Nanobody Design Against a YdaS Family Helix-Turn-Helix Protein

The target, a YdaS family helix-turn-helix protein from Gammaproteobacteria: PMDTLHPDSLVIERLGGPVKLARRLGISNRQRVQNWKARGIPADVLLANPWLRRKVMQARAEAERAGQEMVNAA

The starting nanobody, numbered sequentially along its chain: QVQLQESGGGLVQAGGSLRLSCAASGTGSSGFIMGWYRQAPGKEREFVATIDRDGDTDYADSVKGRFTISRDNAKNTVYLQMNSLKPEDTAVYYCAVIRISPLTGVFLERYWGQGTQVTVSS

Modelled complex:
């Protein structure tokens, strides 16, 4: 079996899931954080939370690097 | 197609150790992340550990210092060394392969193994 996910979902999972991340960020609407799994974490949240931004930028860069390697190997 | 085969699960007493293995095939030459997740009865599947092609690792807080993920790129195999096991570690452990989607170049595709049972008795 297989599923498809936004790269930021991997970060959210690694931080213990959307409920735990929402608590850590002080966000009461847990559904807002759940929605980031599909849409990505918003830029304003990343600017306000440099520790989270570093993790997200690393995950997105890894995905982009893997895609570039696939193109270059072709 | 991506195929994953897990092994190494079993019954062990608390304080003991197990080593899980997962061999991947059908991944092609593209870069990918390998990892382990686990699911206890009645709970959602949770992240345990990942390792990328360069060897960079990430761990859930609940397993740091006790579990070690490693990979053998030549064999496309990921390992999870689980030490100081606790009854709370009892779960089905799933191997995962994560790669960028070739259709989108942005989203990830995550492939799951069939799972291997780890039971830690007190």
């Amino acid at each position: 079996p297989m599923d498809t996910l936004h790269p930021d979902s991997l970060v959210i999972e690694r931080l213990g899931g959307p409920v735990k991340l929402a608590r850590r960020l002080g966000i009461s609407n847990r559904q807002r954080v759940q929605n980031w799994k599909a849409r990505g974490i918003p830029a304003d949240v990343l600017l306000a939370n440099p520790w989270l931004r570093r993790k997200v930028m690393q995950a997105r860069a890894e995905a982009e690097r893997a895609g570039q390697e696939m193109v270059n190997a072709a | 197609q991506v195929q994953l085969q897990e092994s190494g699960g079993g019954l062990v007493q608390a304080g003991g150790s197990l080593r899980l293995s997962c061999a991947a095939s059908g991944t092609g030459s593209s870069g990918f992340i390998m990892g382990w997740y686990r699911q206890a009865p009645g709970k959602e599947r949770e992240f345990v550990a990942t390792i990328d092609r360069d060897g960079d690792t990430d761990y859930a807080d609940s397993v740091k210092g006790r579990f070690t993920i490693s990979r053998d790129n030549a064999k496309n195999t990921v390992y999870l060394q689980m030490n100081s096991l606790k009854p709370e570690d009892t779960a089905v452990y799933y191997c995962a392969v994560i790669r960028i989607s070739p259709l989108t170049g942005v989203f990830l595709e995550r492939y799951w193994g069939q799972g291997t049972q780890v039971t830690v008795s007190s």

Every structure and binding effect described here is a computed prediction, not a measurement.

1. What does Arg110Leu, in the binder's CDR3, do to the starting design? Result: The predicted effect is strongly negative. Arg110 makes a backbone hydrogen bond with the target's Asp3, forms salt bridges with its Asp3 and Glu13, and rests against its Leu5. With leucine, no reliable bound arrangement emerges. Leucine offers a hydrocarbon surface but no charge, which suggests that this acidic site needs more than packing. The starting design remains the incumbent, the best design so far.

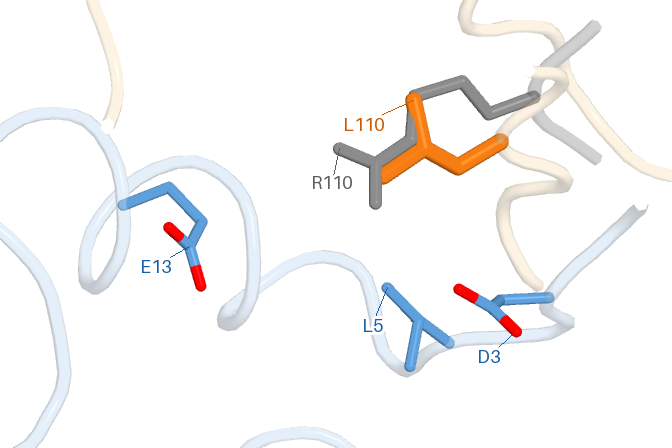
Arg110Leu beside the target's Asp3, Leu5 and Glu13, with the old side chain in gray, the new one in orange and target residues in blue. These views use one predicted model apiece and draw its polar contacts as dashes; the text goes by what most predictions agree on, which may be fewer bonds.

2. What happens with Phe107Arg, also in CDR3? Result: The predicted effect is positive, and this variant becomes the incumbent. Phenylalanine lies against the target's Thr4, Leu5 and His6. Arginine gives up Leu5, keeps the other two and hydrogen-bonds to the backbone of the target's Ala38. Elsewhere, the binder's Phe32 gains contact with the target's Glu62 and Ala66, and the binder's Ile98 with the target's Leu10. The benefit may come from this wider packing as much as from the arginine's own contacts.

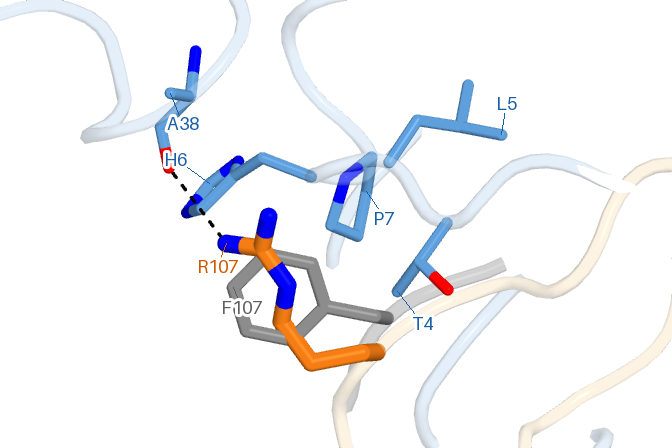
Phe107Arg with the target's Thr4, Leu5, His6, Pro7 and Ala38.

3. How does the incumbent respond to Tyr111Asp, at the end of CDR3? Result: The predicted effect is large and negative, so the mutation is dropped. Tyrosine covers the target's Met2, whereas aspartate finds no stable partner. The binder shifts, its Ile100 leaving the target's Ala66 and its Arg107 leaving the target's Thr4. A short, negatively charged side chain is probably ill suited to a spot beside a methionine and the acidic Asp3 of the target.

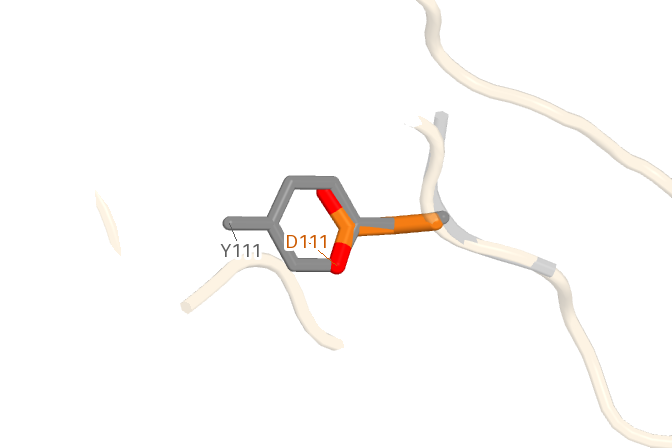
Tyr111Asp, with the old binder laid onto the new pose and no target residue near enough to draw.

4. What comes of Gly31Pro/Ile98Tyr, which changes CDR1 and CDR3 together? Result: The pair has a positive predicted effect, and both mutations enter the incumbent. Binder position 31 has no lasting contact before or after, while Tyr98 sits on the target's Leu10 as isoleucine did. The binder's Ile33 now reaches Leu10 too, although its Tyr37 loses a hydrogen bond to the target's Glu13. Proline may stiffen CDR1 and tyrosine may fill the space around Leu10 better, but their contributions cannot be separated.

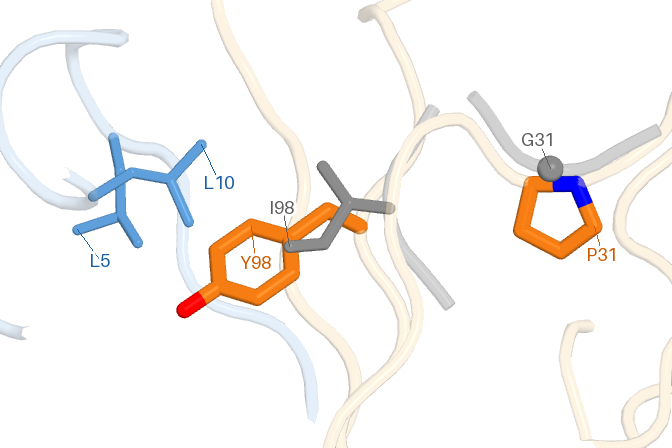
Gly31Pro/Ile98Tyr with the target's Leu5 and Leu10.

5. Does Asp58Thr, in CDR2, change anything? Result: The predicted effect is neutral, and the incumbent keeps Asp58. Aspartate both touches the target's Arg14 and forms a salt bridge with it; threonine retains only the touch. The charge pair therefore seems dispensable, perhaps because its attraction is offset by the cost of taking two charged groups out of water.

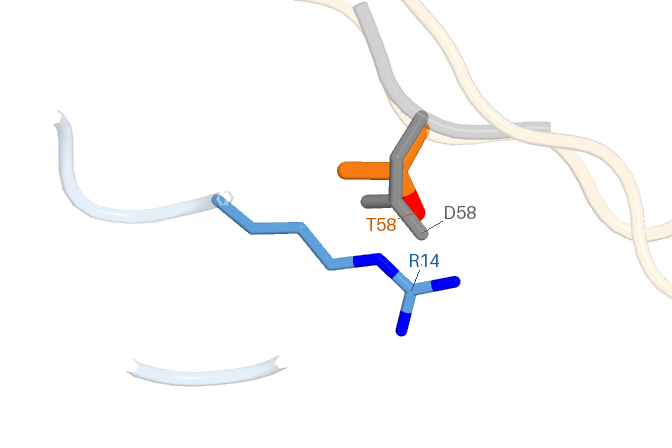
Asp58Thr beside the target's Arg14.

6. What follows from Arg107Tyr in CDR3? Result: There is essentially no predicted change, so Arg107 stays. Tyrosine gives up the hydrogen bond to the target's Ala38 and lies along its Thr4, Leu5 and His6, as the original phenylalanine did. Meanwhile, the side chain of the binder's Leu108 slips off Leu5. The Ala38 bond is evidently not essential, and a large side chain with a polar tip seems to serve here whether charged or not.

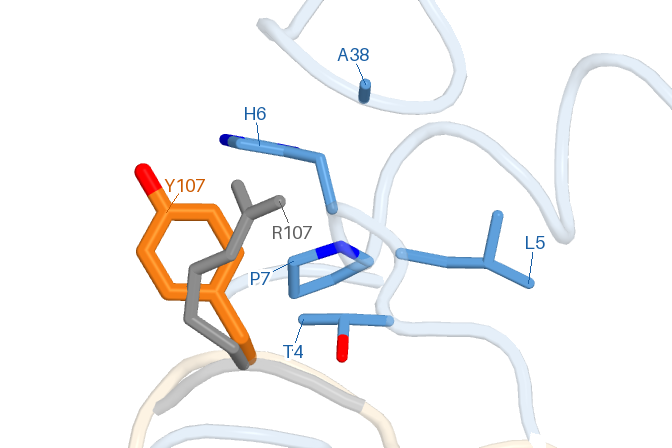
Arg107Tyr with the target's Thr4, Leu5, His6, Pro7 and Ala38.

7. How does Tyr111Phe fare in CDR3? Result: Its predicted effect is neutral, and the incumbent is unchanged. The mutation removes only a hydroxyl group, and the remaining ring still rests on the target's Met2. The hydroxyl appears to add little.

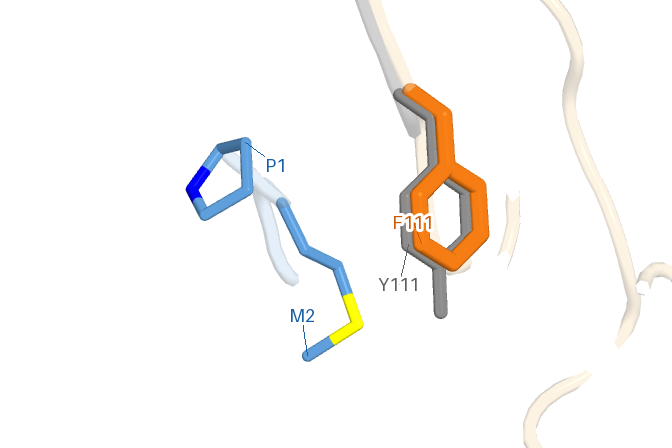
Tyr111Phe next to the target's Pro1 and Met2.

8. What do two CDR3 mutations, Gly105Gln/Arg110Tyr, do together? Result: Their predicted effect is strongly negative, and neither is kept. In the incumbent, Gly105 only grazes the target's Ala63, Gly67 and Met70, while Arg110 holds the target's Asp3 by backbone bond and salt bridge and leans on its Leu5. The variant cannot be placed on the target with confidence. Losing the arginine could be enough, judging by variant 1, but a cost from the bulkier Gln105 cannot be excluded.

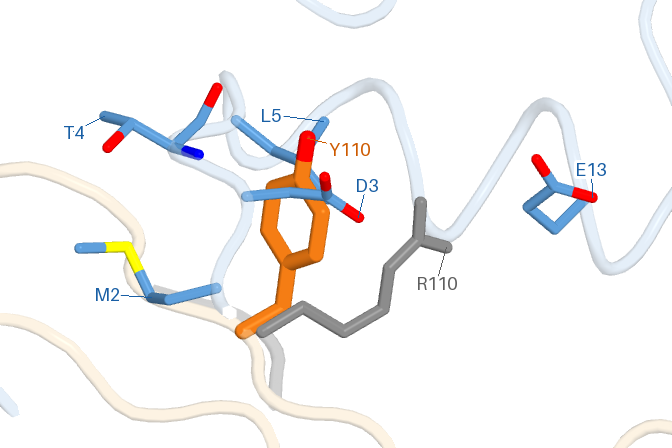
Arg110Tyr, with the variant laid onto the earlier design's pose, near the target's Met2, Asp3, Thr4, Leu5 and Glu13.

9. What about Arg110Asn on its own? Result: The predicted effect is negative by a wide margin, and the incumbent stands. The arginine's hold on the target's Asp3 and Leu5 again gives way to an uncertain binding mode. Asparagine can donate hydrogen bonds, but it is short and neutral. Polarity alone apparently cannot replace arginine's reach and charge.

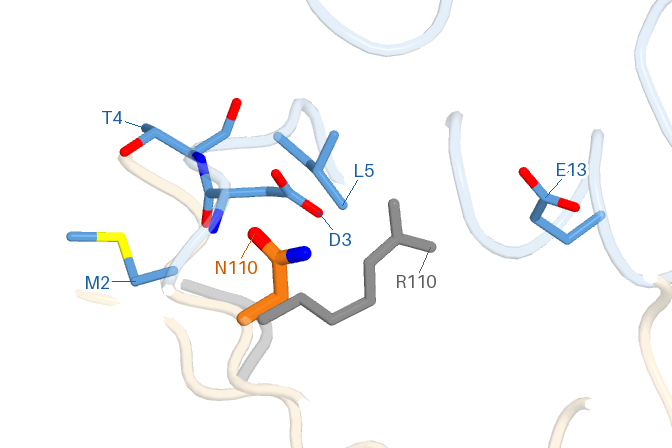
Arg110Asn, with the variant laid onto the earlier design's pose, near the target's Met2, Asp3, Thr4, Leu5 and Glu13.

10. How does Ile100Tyr, in CDR3, compare with the incumbent? Result: The predicted effect is negative, so Ile100 is retained. Isoleucine sits on a helical patch formed by the target's Ala63, Ala66, Gly67 and Met70. Tyrosine keeps the alanines and hydrogen-bonds to the Ala63 backbone, but loses the other two. The binder's Pro102 and Val106 gain some packing, while its Phe32 leaves the target's Glu62 and Ala63 and its Ile33 leaves the target's Leu10. The larger ring may disturb neighbors that a compact side chain leaves in place.

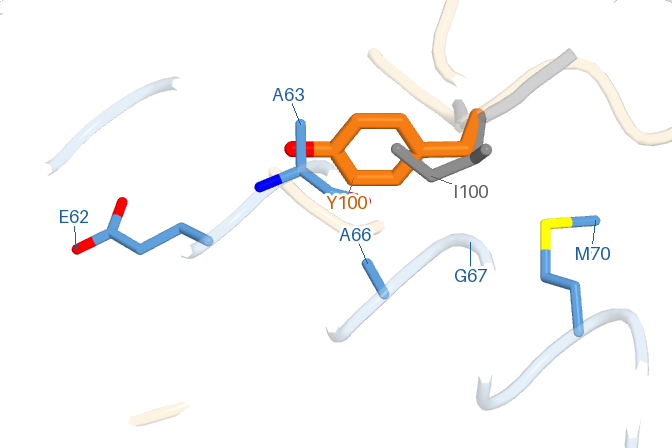
Ile100Tyr against the target's Glu62, Ala63, Ala66, Gly67 and Met70.

11. Where does the CDR3 pair Ser101Asp/Leu108Gly lead? Result: It has a large negative predicted effect and is set aside. Ser101 only brushes the target's Met70, and aspartate makes no steady contact. Gly108 preserves the backbone hydrogen bond to the target's Leu5 but loses leucine's packing on the target's Leu5, Pro7 and Leu10. New contacts from the binder's Tyr37 and Pro102 do not compensate. The missing leucine side chain is a plausible cause, though the added charge may share the blame.

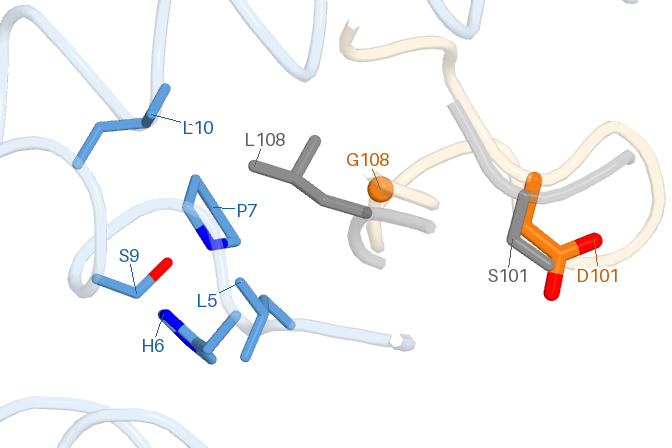
Ser101Asp/Leu108Gly with the target's Leu5, His6, Pro7, Ser9 and Leu10.

12. What is the effect of Phe32Ser, in CDR1? Result: It is predicted to be strongly negative, and Phe32 stays. The ring spans the target's Glu62, Ala63 and Ala66, whereas serine scarcely reaches Ala66. The binder's Tyr37 regains its hydrogen bond to the target's Glu13, but the binder's Ile33 and Leu108 lose packing on the target's Leu10 and Leu5, respectively. A small polar group probably leaves this stretch of helix poorly covered.

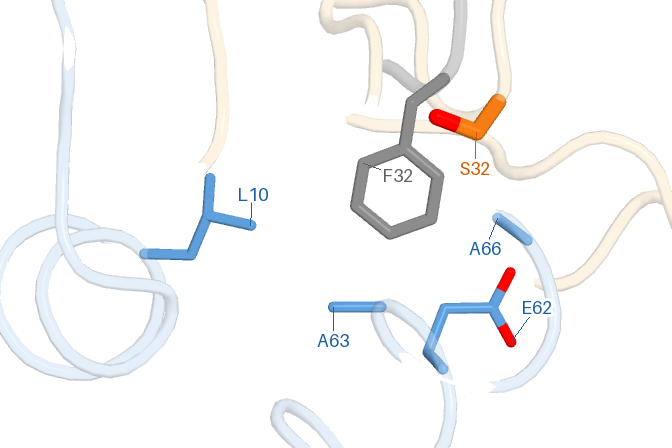
Phe32Ser with the target's Leu10, Glu62, Ala63 and Ala66.

13. What happens when Arg53Phe/Leu108Tyr alters CDR2 and CDR3 at once? Result: The predicted effect is neutral overall, and neither mutation is carried forward. Binder position 53 trades a salt bridge with the target's Glu69 for packing on its Glu62 and Ala66. Tyr108 keeps the backbone bond to the target's Leu5, and its side chain touches the target's Pro7, Leu10 and Ala63. The binder's Phe32 loses its helix contacts, while its Pro31 and Asp52 gain some. One ring may be standing in for another on the helix, although opposing effects of the two mutations could also cancel.

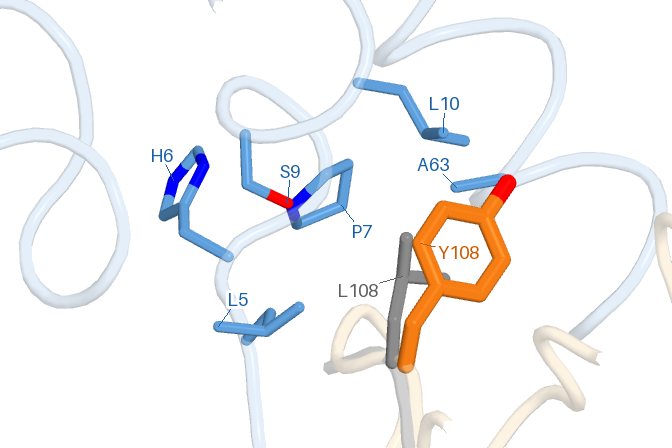
Leu108Tyr with the target's Leu5, His6, Pro7, Ser9, Leu10 and Ala63.

14. How does the design take Arg110Gly in CDR3? Result: The predicted effect is strongly negative, leaving the incumbent in place. Glycine makes only glancing contact with the target's Met2. The salt bridge and backbone bond to the target's Asp3 both vanish, as does the packing on its Leu5. The binder's Glu109 also lets go of Met2, and its Trp112 loses a hydrogen bond to Asp3. This suggests that the arginine helps hold the surrounding backbone against the target's strand.

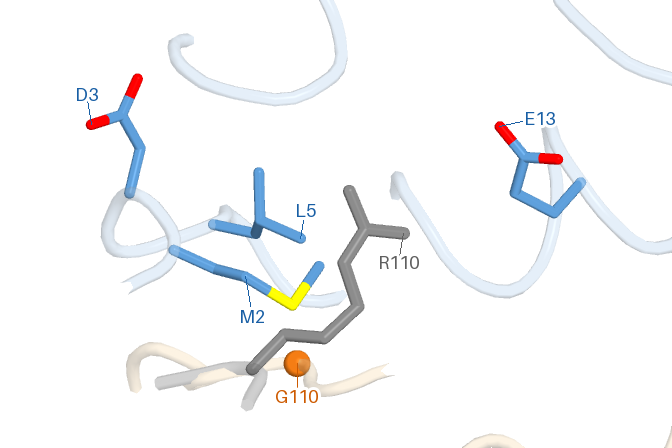
Arg110Gly with the target's Met2, Asp3, Leu5 and Glu13.

15. What does Tyr111Ile do in CDR3? Result: Its predicted effect is negative, and Tyr111 is kept. Isoleucine still meets the target's Met2, so that contact does not explain the decline. The binder's Leu108 does lose its packing on the target's Leu5, but the same loss is tolerated in variant 6. Branching close to the backbone may fit awkwardly here, though that is conjecture.

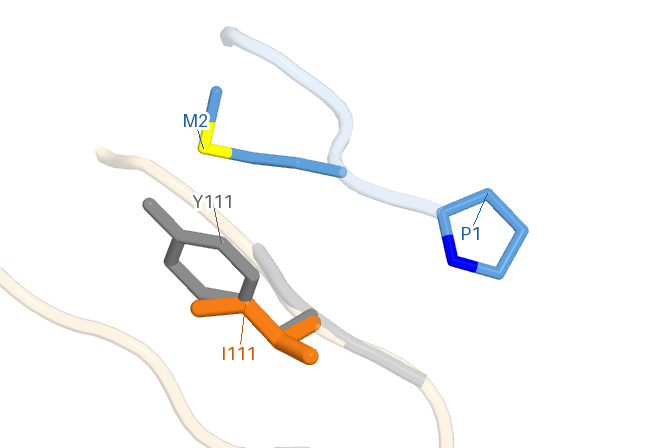
Tyr111Ile next to the target's Pro1 and Met2.

16. How does Phe32Ala, in CDR1, turn out? Result: The predicted effect is negative, and the mutation is not adopted. Of the ring's contacts with the target's Glu62, Ala63 and Ala66, only a faint one with Ala66 survives. As with serine, the binder's Ile33 leaves the target's Leu10 and its Tyr37 bonds to the target's Glu13. The penalty is milder than serine's, possibly because a methyl group suits this surface better than a hydroxyl.

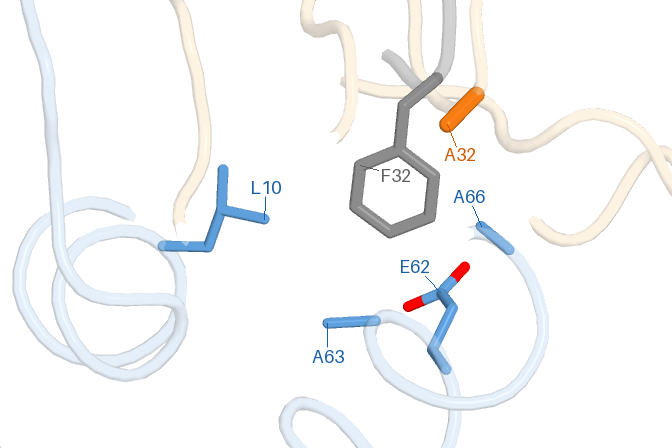
Phe32Ala with the target's Leu10, Glu62, Ala63 and Ala66.

17. What comes of Pro102Leu in CDR3? Result: The predicted effect is strongly positive, and this variant becomes the incumbent. Proline only skims the target's Met70, whereas leucine settles on its Gly67. The binder's Val106 also gains packing on the target's Ala63 and Glu64, although the binder's Leu108 side chain leaves the target's Leu5. Glycine exposes a shallow hollow on a helix, which leucine plausibly fills. Removing proline's backbone constraint may also let the loop lie closer.

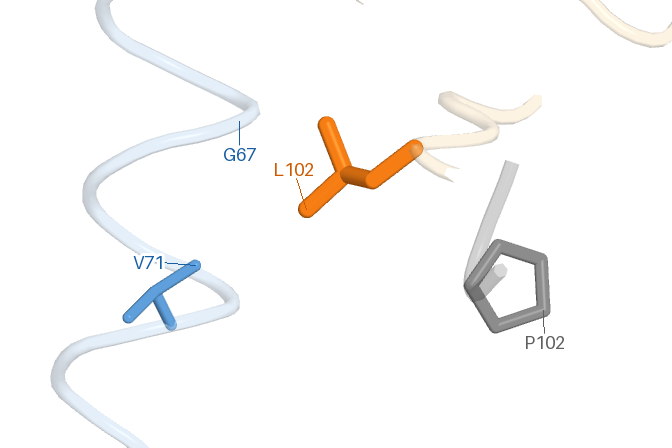
Pro102Leu, with the old binder laid onto the new pose, beside the target's Gly67 and Val71.

18. How does this incumbent respond to Tyr111Gln in CDR3? Result: The predicted effect is neutral, so tyrosine stays. Glutamine only lightly touches the target's Pro1 and Met2, giving up the ring's firmer contact with Met2. That packing is therefore not indispensable, at least with the binder's Leu102 present. The penalties for aspartate and isoleucine more likely reflect charge and shape than the absence of a ring.

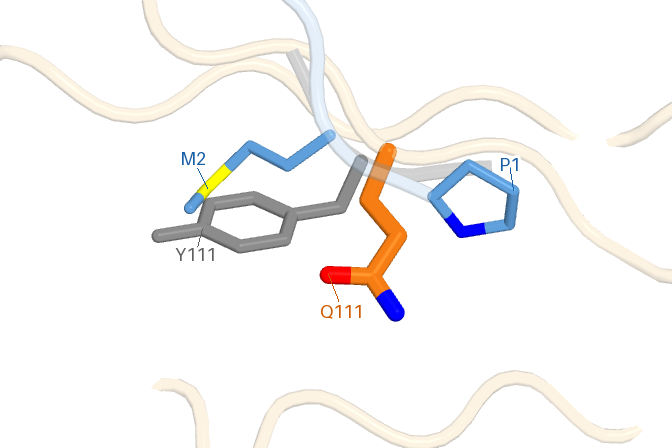
Tyr111Gln next to the target's Pro1 and Met2.

19. What does Phe32Leu do in CDR1? Result: It has a negative predicted effect, and Phe32 is retained. Leucine is hydrophobic, yet it hardly reaches the target's Ala66 and misses its Glu62 and Ala63. Taken with serine and alanine, this suggests that the position needs the length and flat face of a ring.

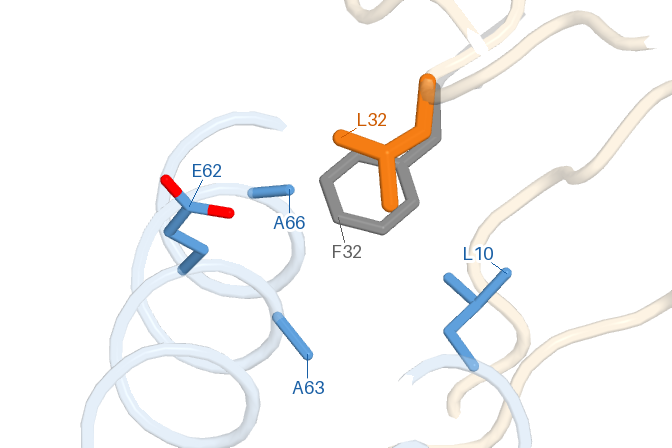
Phe32Leu with the target's Leu10, Glu62, Ala63 and Ala66.

The best design overall is variant 17, which carries Gly31Pro/Ile98Tyr/Pro102Leu/Phe107Arg. Its modelled interface is confident, and its predicted binding is far better than that of the starting design.

Its sequence is: QVQLQESGGGLVQAGGSLRLSCAASGTGSSPFIMGWYRQAPGKEREFVATIDRDGDTDYADSVKGRFTISRDNAKNTVYLQMNSLKPEDTAVYYCAVYRISLLTGVRLERYWGQGTQVTVSS

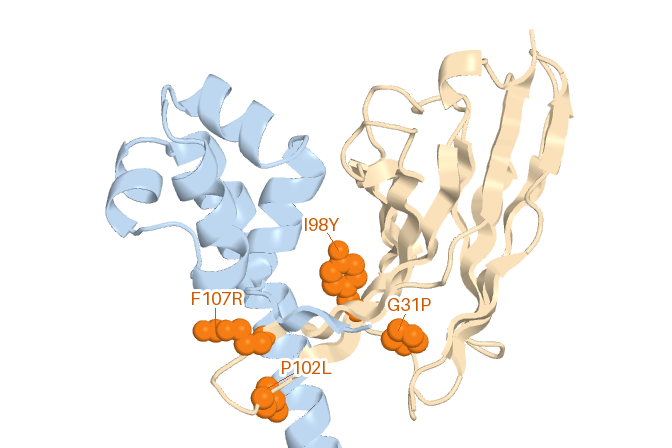
The final complex, with the target in pale blue, the binder in pale orange and the side chains that differ from the start as orange spheres.

What, then, does this target want from a binder? The predictions favor pairing with its N-terminal segment, through backbone hydrogen bonds from the binder's Leu108, Arg110 and Trp112 to the target's Leu5, Asp3 and Pro1. Arg110, long and positively charged beside Asp3, tolerates none of the replacements tried. Binder position 108 appears to need a bulky side chain over the target's Pro7 and Leu10, with the binder's Tyr98 also on Leu10.

On the target's helix from Glu62 to Met70, the predictions favor well-fitted nonpolar cover: an aromatic ring at binder position 32, a compact isoleucine at 100 and leucine at 102, over the target's Gly67. There is more freedom at binder position 107 (arginine or tyrosine), 111 (tyrosine, phenylalanine or glutamine) and 58 (aspartate or threonine, facing the target's Arg14). The changes they count against are replacing Arg110, shrinking Phe32, putting tyrosine at 100, putting aspartate or isoleucine at 111, and combining aspartate at 101 with glycine at 108.